The target was a DUF424 domain-containing protein from the TACK group of archaea. Its binding site comprised a set of β-strands with flanking helices and loops, against which a 91-residue minibinder laid two helices. Every structure and binding outcome described here came from computation rather than experiment.

Target sequence: MSDDGFIARTIRYEGNLMVNICDEELLGKTVKDGALEMHISADYFGGENVNSEEALELIRRSQIVNLAGTRIVERTLEAKLASPLAVKKINSTFFLMIYKFNG

Starting binder sequence: DEEELEELLEELKKAAKYFRKMIKKIKKGKLSKDKRRIFLQGIYQFLLLQVLLLEQLKEDEGEATEEVKEMVEELLEESKELKEEFKEVEQ

The two are predicted to dock like this:
Amino acid sequence: MSDDGFIARTIRYEGNLMVNICDEELLGKTVKDGALEMHISADYFGGENVNSEEALELIRRSQIVNLAGTRIVERTLEAKLASPLAVKKINSTFFLMIYKFNG
Amino acid sequence: DEEELEELLEELKKAAKYFRKMIKKIKKGKLSKDKRRIFLQGIYQFLLLQVLLLEQLKEDEGEATEEVKEMVEELLEESKELKEEFKEVEQ
Repeated sequence: MSDDGFIARTIRYEGNLMVNICDEELLGKTVKDGALEMHISADYFGGENVNSEEALELIRRSQIVNLAGTRIVERTLEAKLASPLAVKKINSTFFLMIYKFNG
Repeated sequence: DEEELEELLEELKKAAKYFRKMIKKIKKGKLSKDKRRIFLQGIYQFLLLQVLLLEQLKEDEGEATEEVKEMVEELLEESKELKEEFKEVEQ
């Protein structure tokens, strides 16, 4: 399993860039922890294969960021691009949302 | 850390305001059909995670001020409403 492999999908609409990034091994899977459930839909997350550098650049330039997976979330926190308080852990997998609405 | 929590809640408020504007545009038919489905799916995913995060924060409030507790409660209810509205439009 590649430590540097992610799937990224960008959506641009009316001046806003949204990016959905998941660890490549999670695509199409459902992560569950009791009643808590998150489906990592190929319809939603399916896109280009990117490496860590490409993923971080997409995160930096996007206004709406949706991350699924421990590897991408840890890389994002290490790069200081989000607060750890915004991380939701479901089982052993992290999810992170970033909103960048400049004043 | 309560200061950091307040900053997070303010960012989530800004996100909810943006999503409310988007749902209004969708109801008025002002978004192109070609991109509507994908963009809306993205927003729905955000709102789902936002609701889950706010529910966790509500359960973990502990000794937070009443002001912070009210912010969490109000934002949670707004996020749940938005999530359902976007789910219906996505259909």

Each step modified the template, meaning the best design up to that point. Residues belong to the binder unless identified as the target's.

## Step 1: F19I and F39N

Incorporating F19I and F39N was predicted to reduce affinity. Phe19 in helix 1 had rested on target Tyr99, and Phe39 in helix 2 on target Tyr13 and Met18. Neither replacement kept a stable contact, and Ile38 lost target Ile11. Reduced nonpolar packing was a plausible cause, though neither substitution was isolated. Both were discarded.

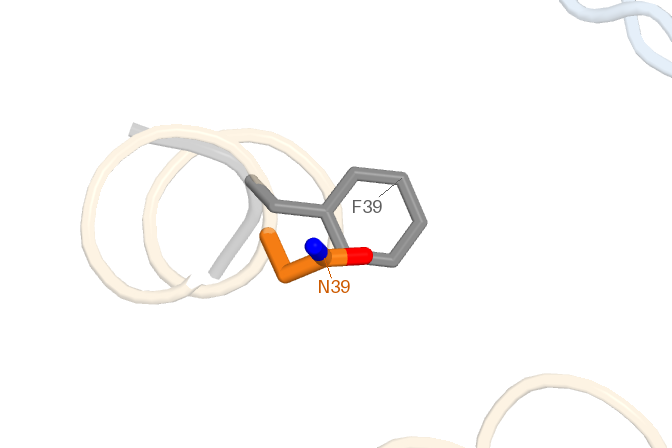
F39N, with the old binder overlaid on the new pose, the old side chain gray and the new orange; target residues, otherwise blue, were too distant to draw. Dashes in these pictures mark polar contacts in a single prediction; the text follows the consensus of the predictions, so the two can differ.

## Step 2: F39L

Introduced into the template, F39L produced no net change in predicted binding. Leucine retained the packing against target Tyr13 and Met18, suggesting that this patch did not require an aromatic partner. Gln45 also gained a hydrogen bond to target Asn66. The template kept Phe39.

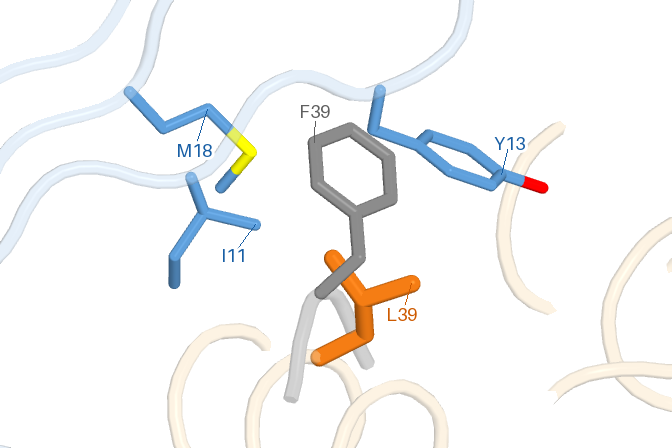
F39L beside target Ile11, Tyr13 and Met18.

## Step 3: Q45N

The binder bearing Q45N was predicted to stick to the target better than the template. The helix 2 amide, now one methylene shorter, still lay against target Met38, while Ile38 lost target Arg9. The shorter side chain may have fitted more easily, but the contacts did not explain the gain. This design became the template.

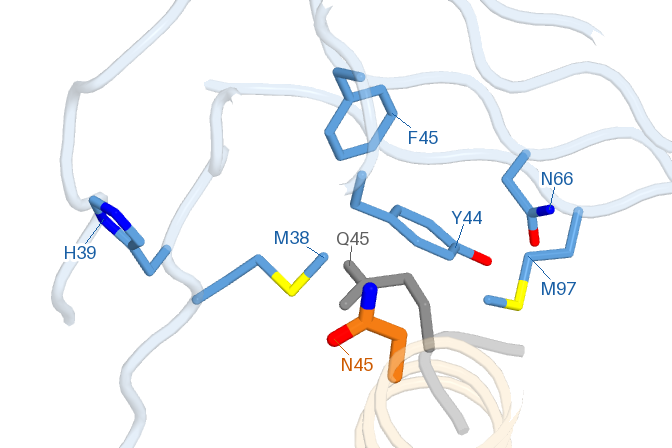
Q45N among target Met38, Tyr44, Asn66 and Met97.

## Step 4: Y18F and L48V

With Y18F and L48V in place, the template was matched in predicted binding. In helix 1, Phe18 preserved the contacts with target Ile64 and Phe101 and added target Tyr13, which Lys35 lost. In helix 2, Val48 still reached target Met38. The tyrosine hydroxyl and the longer leucine thus appeared dispensable, but neither substitution was retained.

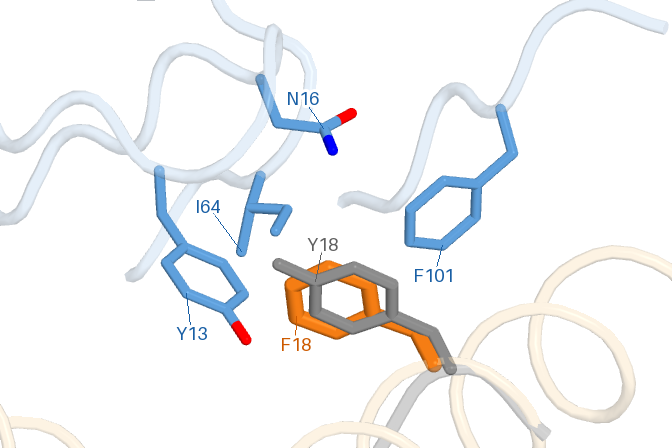
Y18F with target Tyr13, Asn16, Ile64 and Phe101.

## Step 5: I38V

Swapping in I38V left an equally good predicted binder. Valine, also β-branched but one carbon smaller, maintained the helix 2 contact with target Ile11 and added target Tyr44. Either aliphatic residue seemed adequate here, and Ile38 stayed.

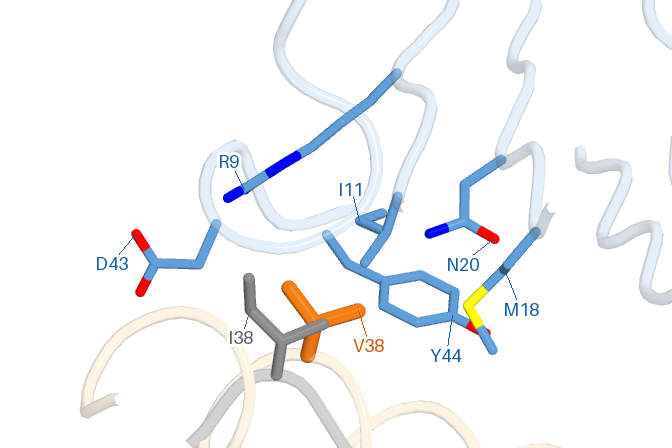
I38V near target Arg9, Ile11, Met18 and Tyr44.

## Step 6: K14H

K14H was predicted to disfavor complex formation. Both lysine and histidine leaned from helix 1 onto target Phe101, so the contacts offered no clear explanation. A rigid imidazole may have adapted to this target loop less readily than a flexible chain. Lys14 was kept.

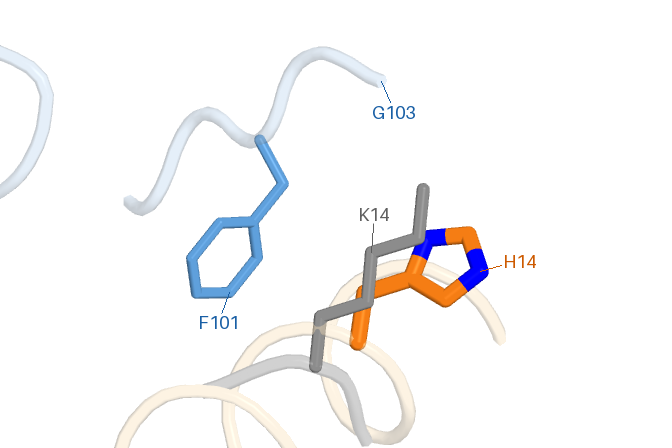
K14H beside target Phe101 and Gly103.

## Step 7: A15V, K25H and R37K

Incorporating A15V, K25H and R37K sharply reduced predicted affinity. In helix 1, Val15 kept alanine's contact with target Tyr99 and added target Phe101, while His25 forfeited the salt bridge to target Glu14 and only grazed target Tyr13. In helix 2, Lys37 preserved the salt bridge to target Asp43. The lost charge pair or crowding at position 15 could have been responsible. None was carried forward.

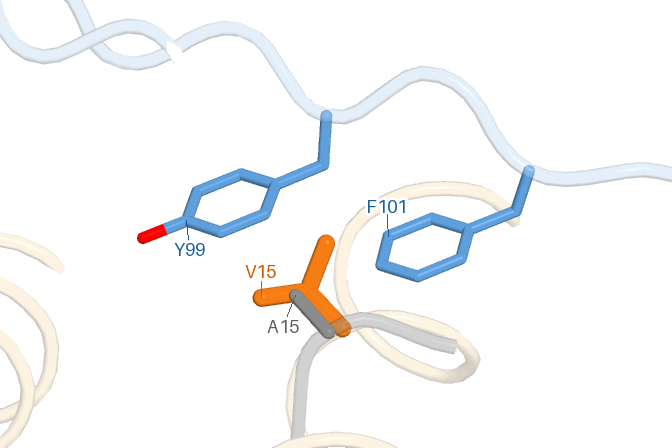
A15V with target Tyr99 and Phe101.

## Step 8: Y18L

Introduced into the template, Y18L produced a large loss in predicted binding. Tyrosine had lain against target Ile64 and Phe101, which leucine scarcely reached. Elsewhere on helix 1, Leu8 lost target Leu85 and Ala86, and Phe19 lost target Tyr99. Given the earlier tolerance of phenylalanine, a broad aromatic ring here probably helped seat the whole helix. Tyr18 remained.

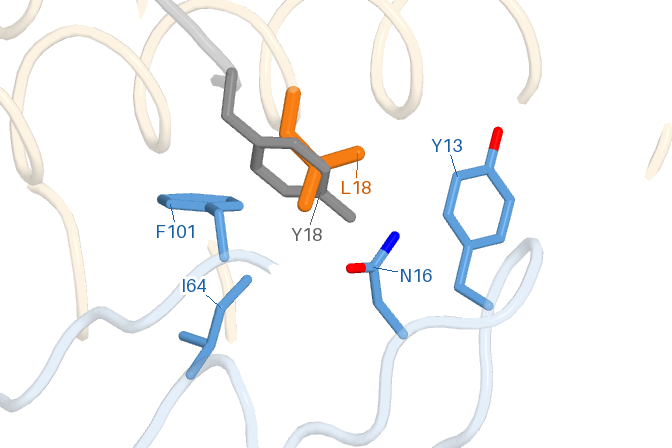
Y18L among target Tyr13, Asn16, Ile64 and Phe101.

## Step 9: L48F

The binder bearing L48F was predicted to hold the target less well than the template. Phenylalanine kept leucine's contact with target Met38 and extended to target Leu36 and Ile90. This wider packing did not account for the loss, although the ring may have been too bulky for a site that accepted leucine and valine. L48F was dropped.

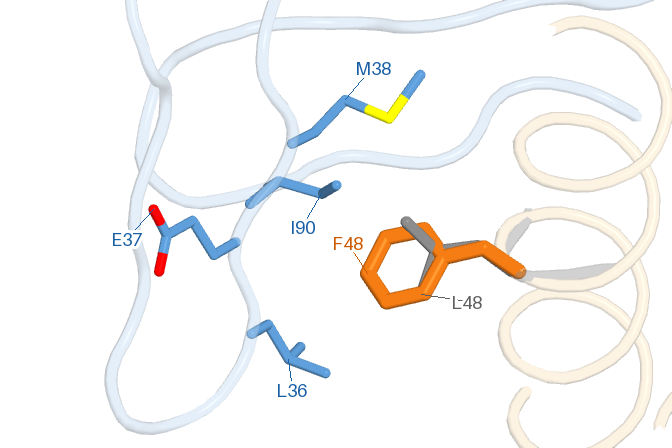
L48F with target Leu36, Glu37, Met38 and Ile90.

## Step 10: F19S and K35E

When F19S and K35E were applied, the template remained the better predicted binder. Ser19 gave up the ring contact with target Tyr99, whereas Glu35 in helix 2 still lay along target Tyr13. Arg37 also lost its salt bridge to target Asp43, and Glu4 its packing against target Ser83. Ring removal and charge reversal could not be separated, and the pair was set aside.

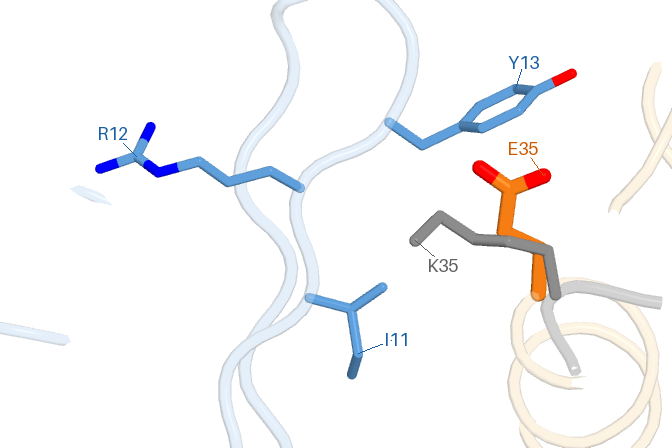
K35E near target Ile11, Arg12 and Tyr13.

## Step 11: E11M and A15G

Swapping in E11M and A15G gave a stronger predicted binder. Glu11 had only brushed target Tyr99, whereas Met11 packed against both Ile98 and Tyr99 of that target strand. One turn along helix 1, Gly15 largely surrendered alanine's contact with target Tyr99. A flexible nonpolar chain plausibly suited this surface better than a carboxylate, and glycine may have made room, but neither was tested alone. Both entered the template.

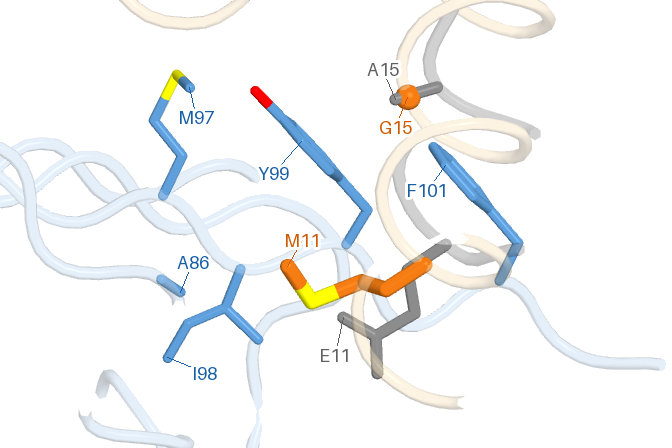
E11M and A15G with target Met97, Ile98, Tyr99 and Phe101.

## Step 12: L40V and G42H

L40V and G42H together were computed to disfavor complex formation. Position 40 in helix 2 made no persistent target contact with either residue. Gly42 had hardly touched target Tyr44, while His42 hydrogen-bonded to it and packed against it and target Met18. However, Lys25 lost target Tyr13 and Ile38 lost target Ile11. Histidine may have displaced its neighbors, or valine may have weakened the helix. The template was unchanged.

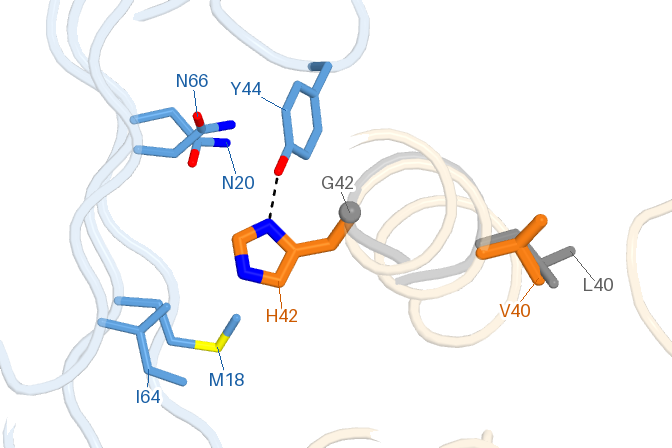
G42H and L40V with target Met18, Tyr44, Ile64 and Asn66.

## Step 13: Y18F and Q56E

Incorporating Y18F and Q56E did not appreciably alter predicted affinity. Phe18 again kept target Ile64 and Phe101 and added target Tyr13. In helix 2, Glu56 replaced a hydrogen bond to target Lys88 with a salt bridge, whose benefit may have been offset by the cost of desolvating the charges. Neither substitution was adopted.

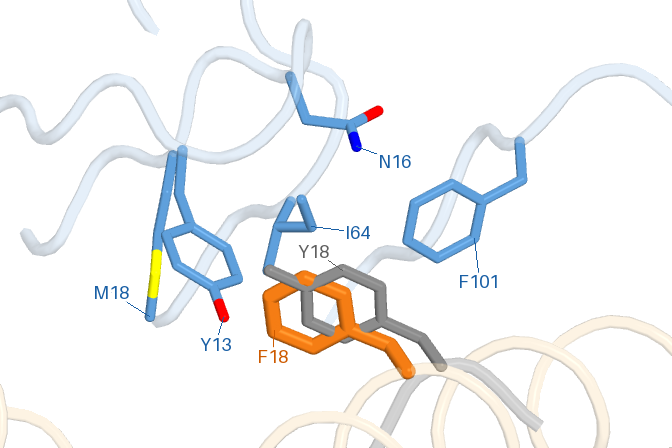
Y18F beside target Tyr13, Met18, Ile64 and Phe101.

## Step 14: L8V and F19S

Introduced into the template, L8V and F19S produced a gain in predicted binding. Val8 retained the helix 1 contacts with target Leu85 and Ala86, and Ser19 again lost target Tyr99. Elsewhere, Lys21 formed a salt bridge with target Glu14 and Leu49 reached target Ile90, while Gln56 lost its hydrogen bond to target Lys88. The smaller side chains may have let the helices resettle, with Phe19 less needed now that Met11 covered target Tyr99. Both were carried forward.

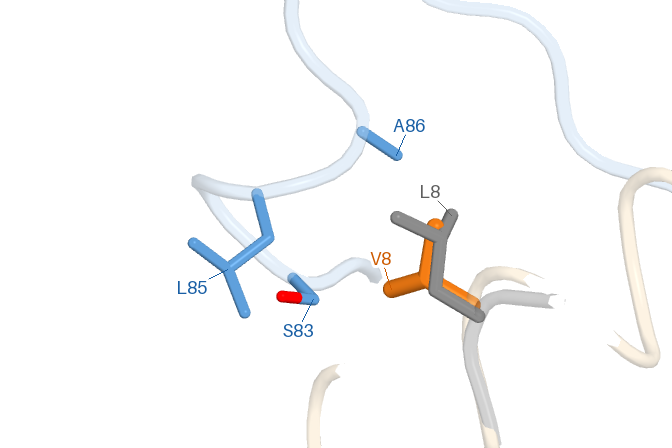
L8V beside target Ser83, Leu85 and Ala86.

## Step 15: K14E and Q56D

The binder bearing K14E and Q56D was expected to bind about as well as the template. Lys14 had packed against target Phe101 and hydrogen-bonded to its backbone, whereas Glu14 made only glancing contact. Asp56 turned a marginal contact with target Lys88 into a salt bridge, although Leu53 lost that residue and Leu49 lost target Ile90. Gains and losses may have cancelled, and the template stood.

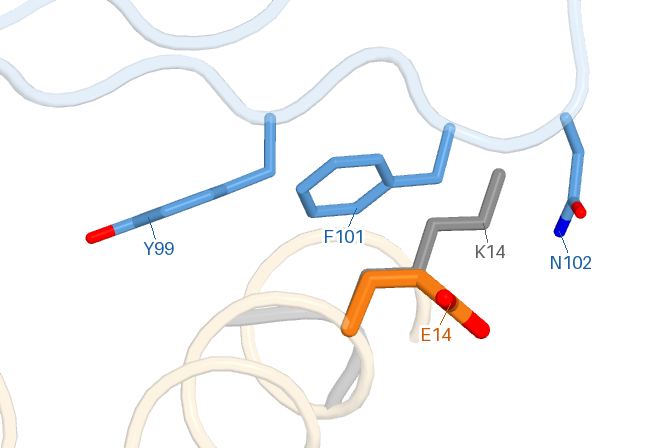
K14E with target Tyr99, Phe101 and Asn102.

## Step 16: D34E and Q41H

With D34E and Q41H in place, the variant fell behind the template in predicted binding. In helix 2, Glu34 formed a salt bridge to target Arg9 that the shorter aspartate had not made. His41 kept glutamine's contact with target Tyr44 and added target Ser41. At target Lys88, packing by Leu53 gave way to a hydrogen bond from Gln56. These contacts left the decline unexplained, and both substitutions were discarded.

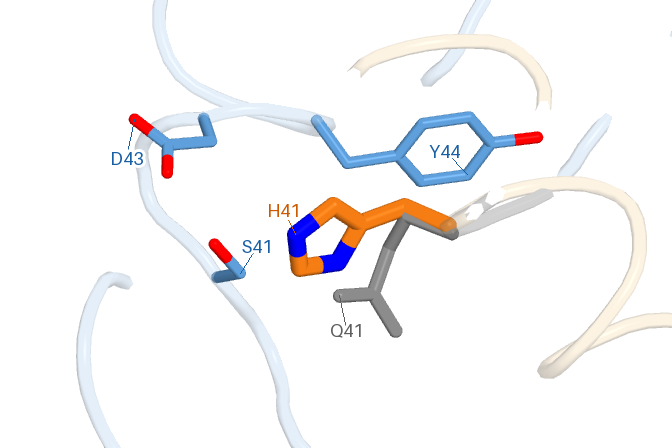
Q41H near target Ser41, Asp43 and Tyr44.

## Step 17: G42H, Q56D and L57F

Swapping in G42H, Q56D and L57F yielded a stronger predicted binder. Where glycine had offered almost nothing, His42 packed against target Met18, Tyr44 and Tyr99 and hydrogen-bonded to target Tyr44, Asn66 and Tyr99. Asp56 paired with target Lys88, and the previously unengaged position 57 now skimmed target Leu85. Met11 additionally reached target Met97, and Tyr18 reached target Met18 and Tyr99.

Imidazole can both donate and accept hydrogen bonds, and its fuller network might explain the contrast with step 12. Both the template and the accompanying substitutions differed, however, so histidine alone could not be credited. All three were retained.

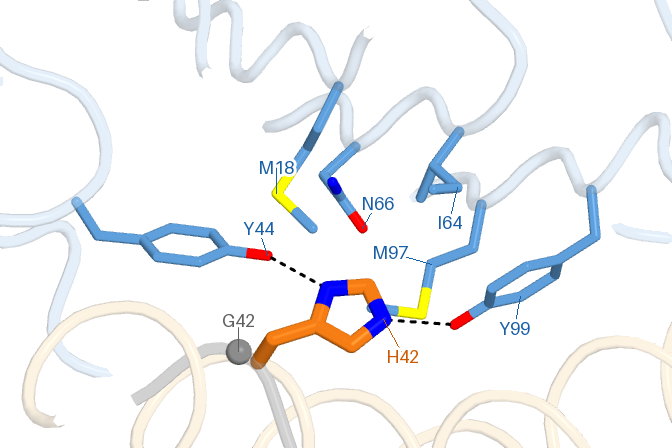
G42H among target Met18, Tyr44, Asn66 and Tyr99.

## Step 18: K14E and Y18F

K14E and Y18F were predicted to leave complex formation essentially unaffected. Glu14 lost the hydrogen bond to the backbone of target Phe101 but still rested on that residue. Phe18 reproduced tyrosine's contacts with target Met18, Ile64, Tyr99 and Phe101, again suggesting that the ring mattered more than the hydroxyl. Neither was retained.

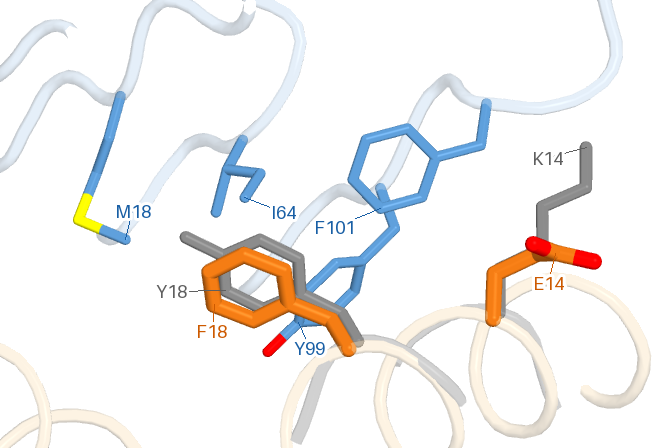
Y18F and K14E with target Met18, Ile64, Tyr99 and Phe101.

## Final design and interface preferences

The best design came from step 17 and carried L8V, E11M, A15G, F19S, G42H, Q45N, Q56D and L57F. Its predicted binding was far better than that of the starting design, and its interface was modelled with confidence.

Final binder sequence: DEEELEEVLEMLKKGAKYSRKMIKKIKKGKLSKDKRRIFLQHIYNFLLLQVLLLEDFKEDEGEATEEVKEMVEELLEESKELKEEFKEVEQ

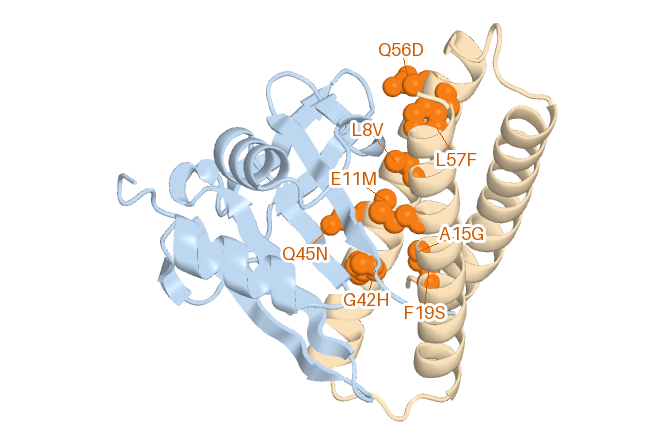
The final complex, with the target pale blue, the binder pale orange and side chains differing from the start as orange spheres.

On helix 1, the predictions favored an aromatic residue at position 18 against target Ile64 and Phe101. They also favored methionine at 11 paired with glycine at 15 over target Tyr99 and, once these were present, valine at 8 paired with serine at 19. Lysines at 21 and 25 complemented target Glu14.

On helix 2, the predictions favored asparagine at 45 and nonpolar side chains at 38 and 39, facing target Ile11 and Tyr13. Histidine at 42, bonded to target Tyr44, Asn66 and Tyr99, was favored together with Phe57 and an aspartate at 56 opposite target Lys88, but not with Val40 in an earlier template. Phe46, Leu49, Leu52 and Leu53 supplied further hydrophobic packing but were never varied.

The predictions disfavored leucine at 18 strongly, and also histidine at 14 and phenylalanine at 48. Among combinations, they weighed most heavily against Val15 with His25 and Lys37, and also against Ile19 with Asn39, Ser19 with Glu35, and Glu34 with His41. Added contacts or salt bridges alone did not reliably improve predicted binding.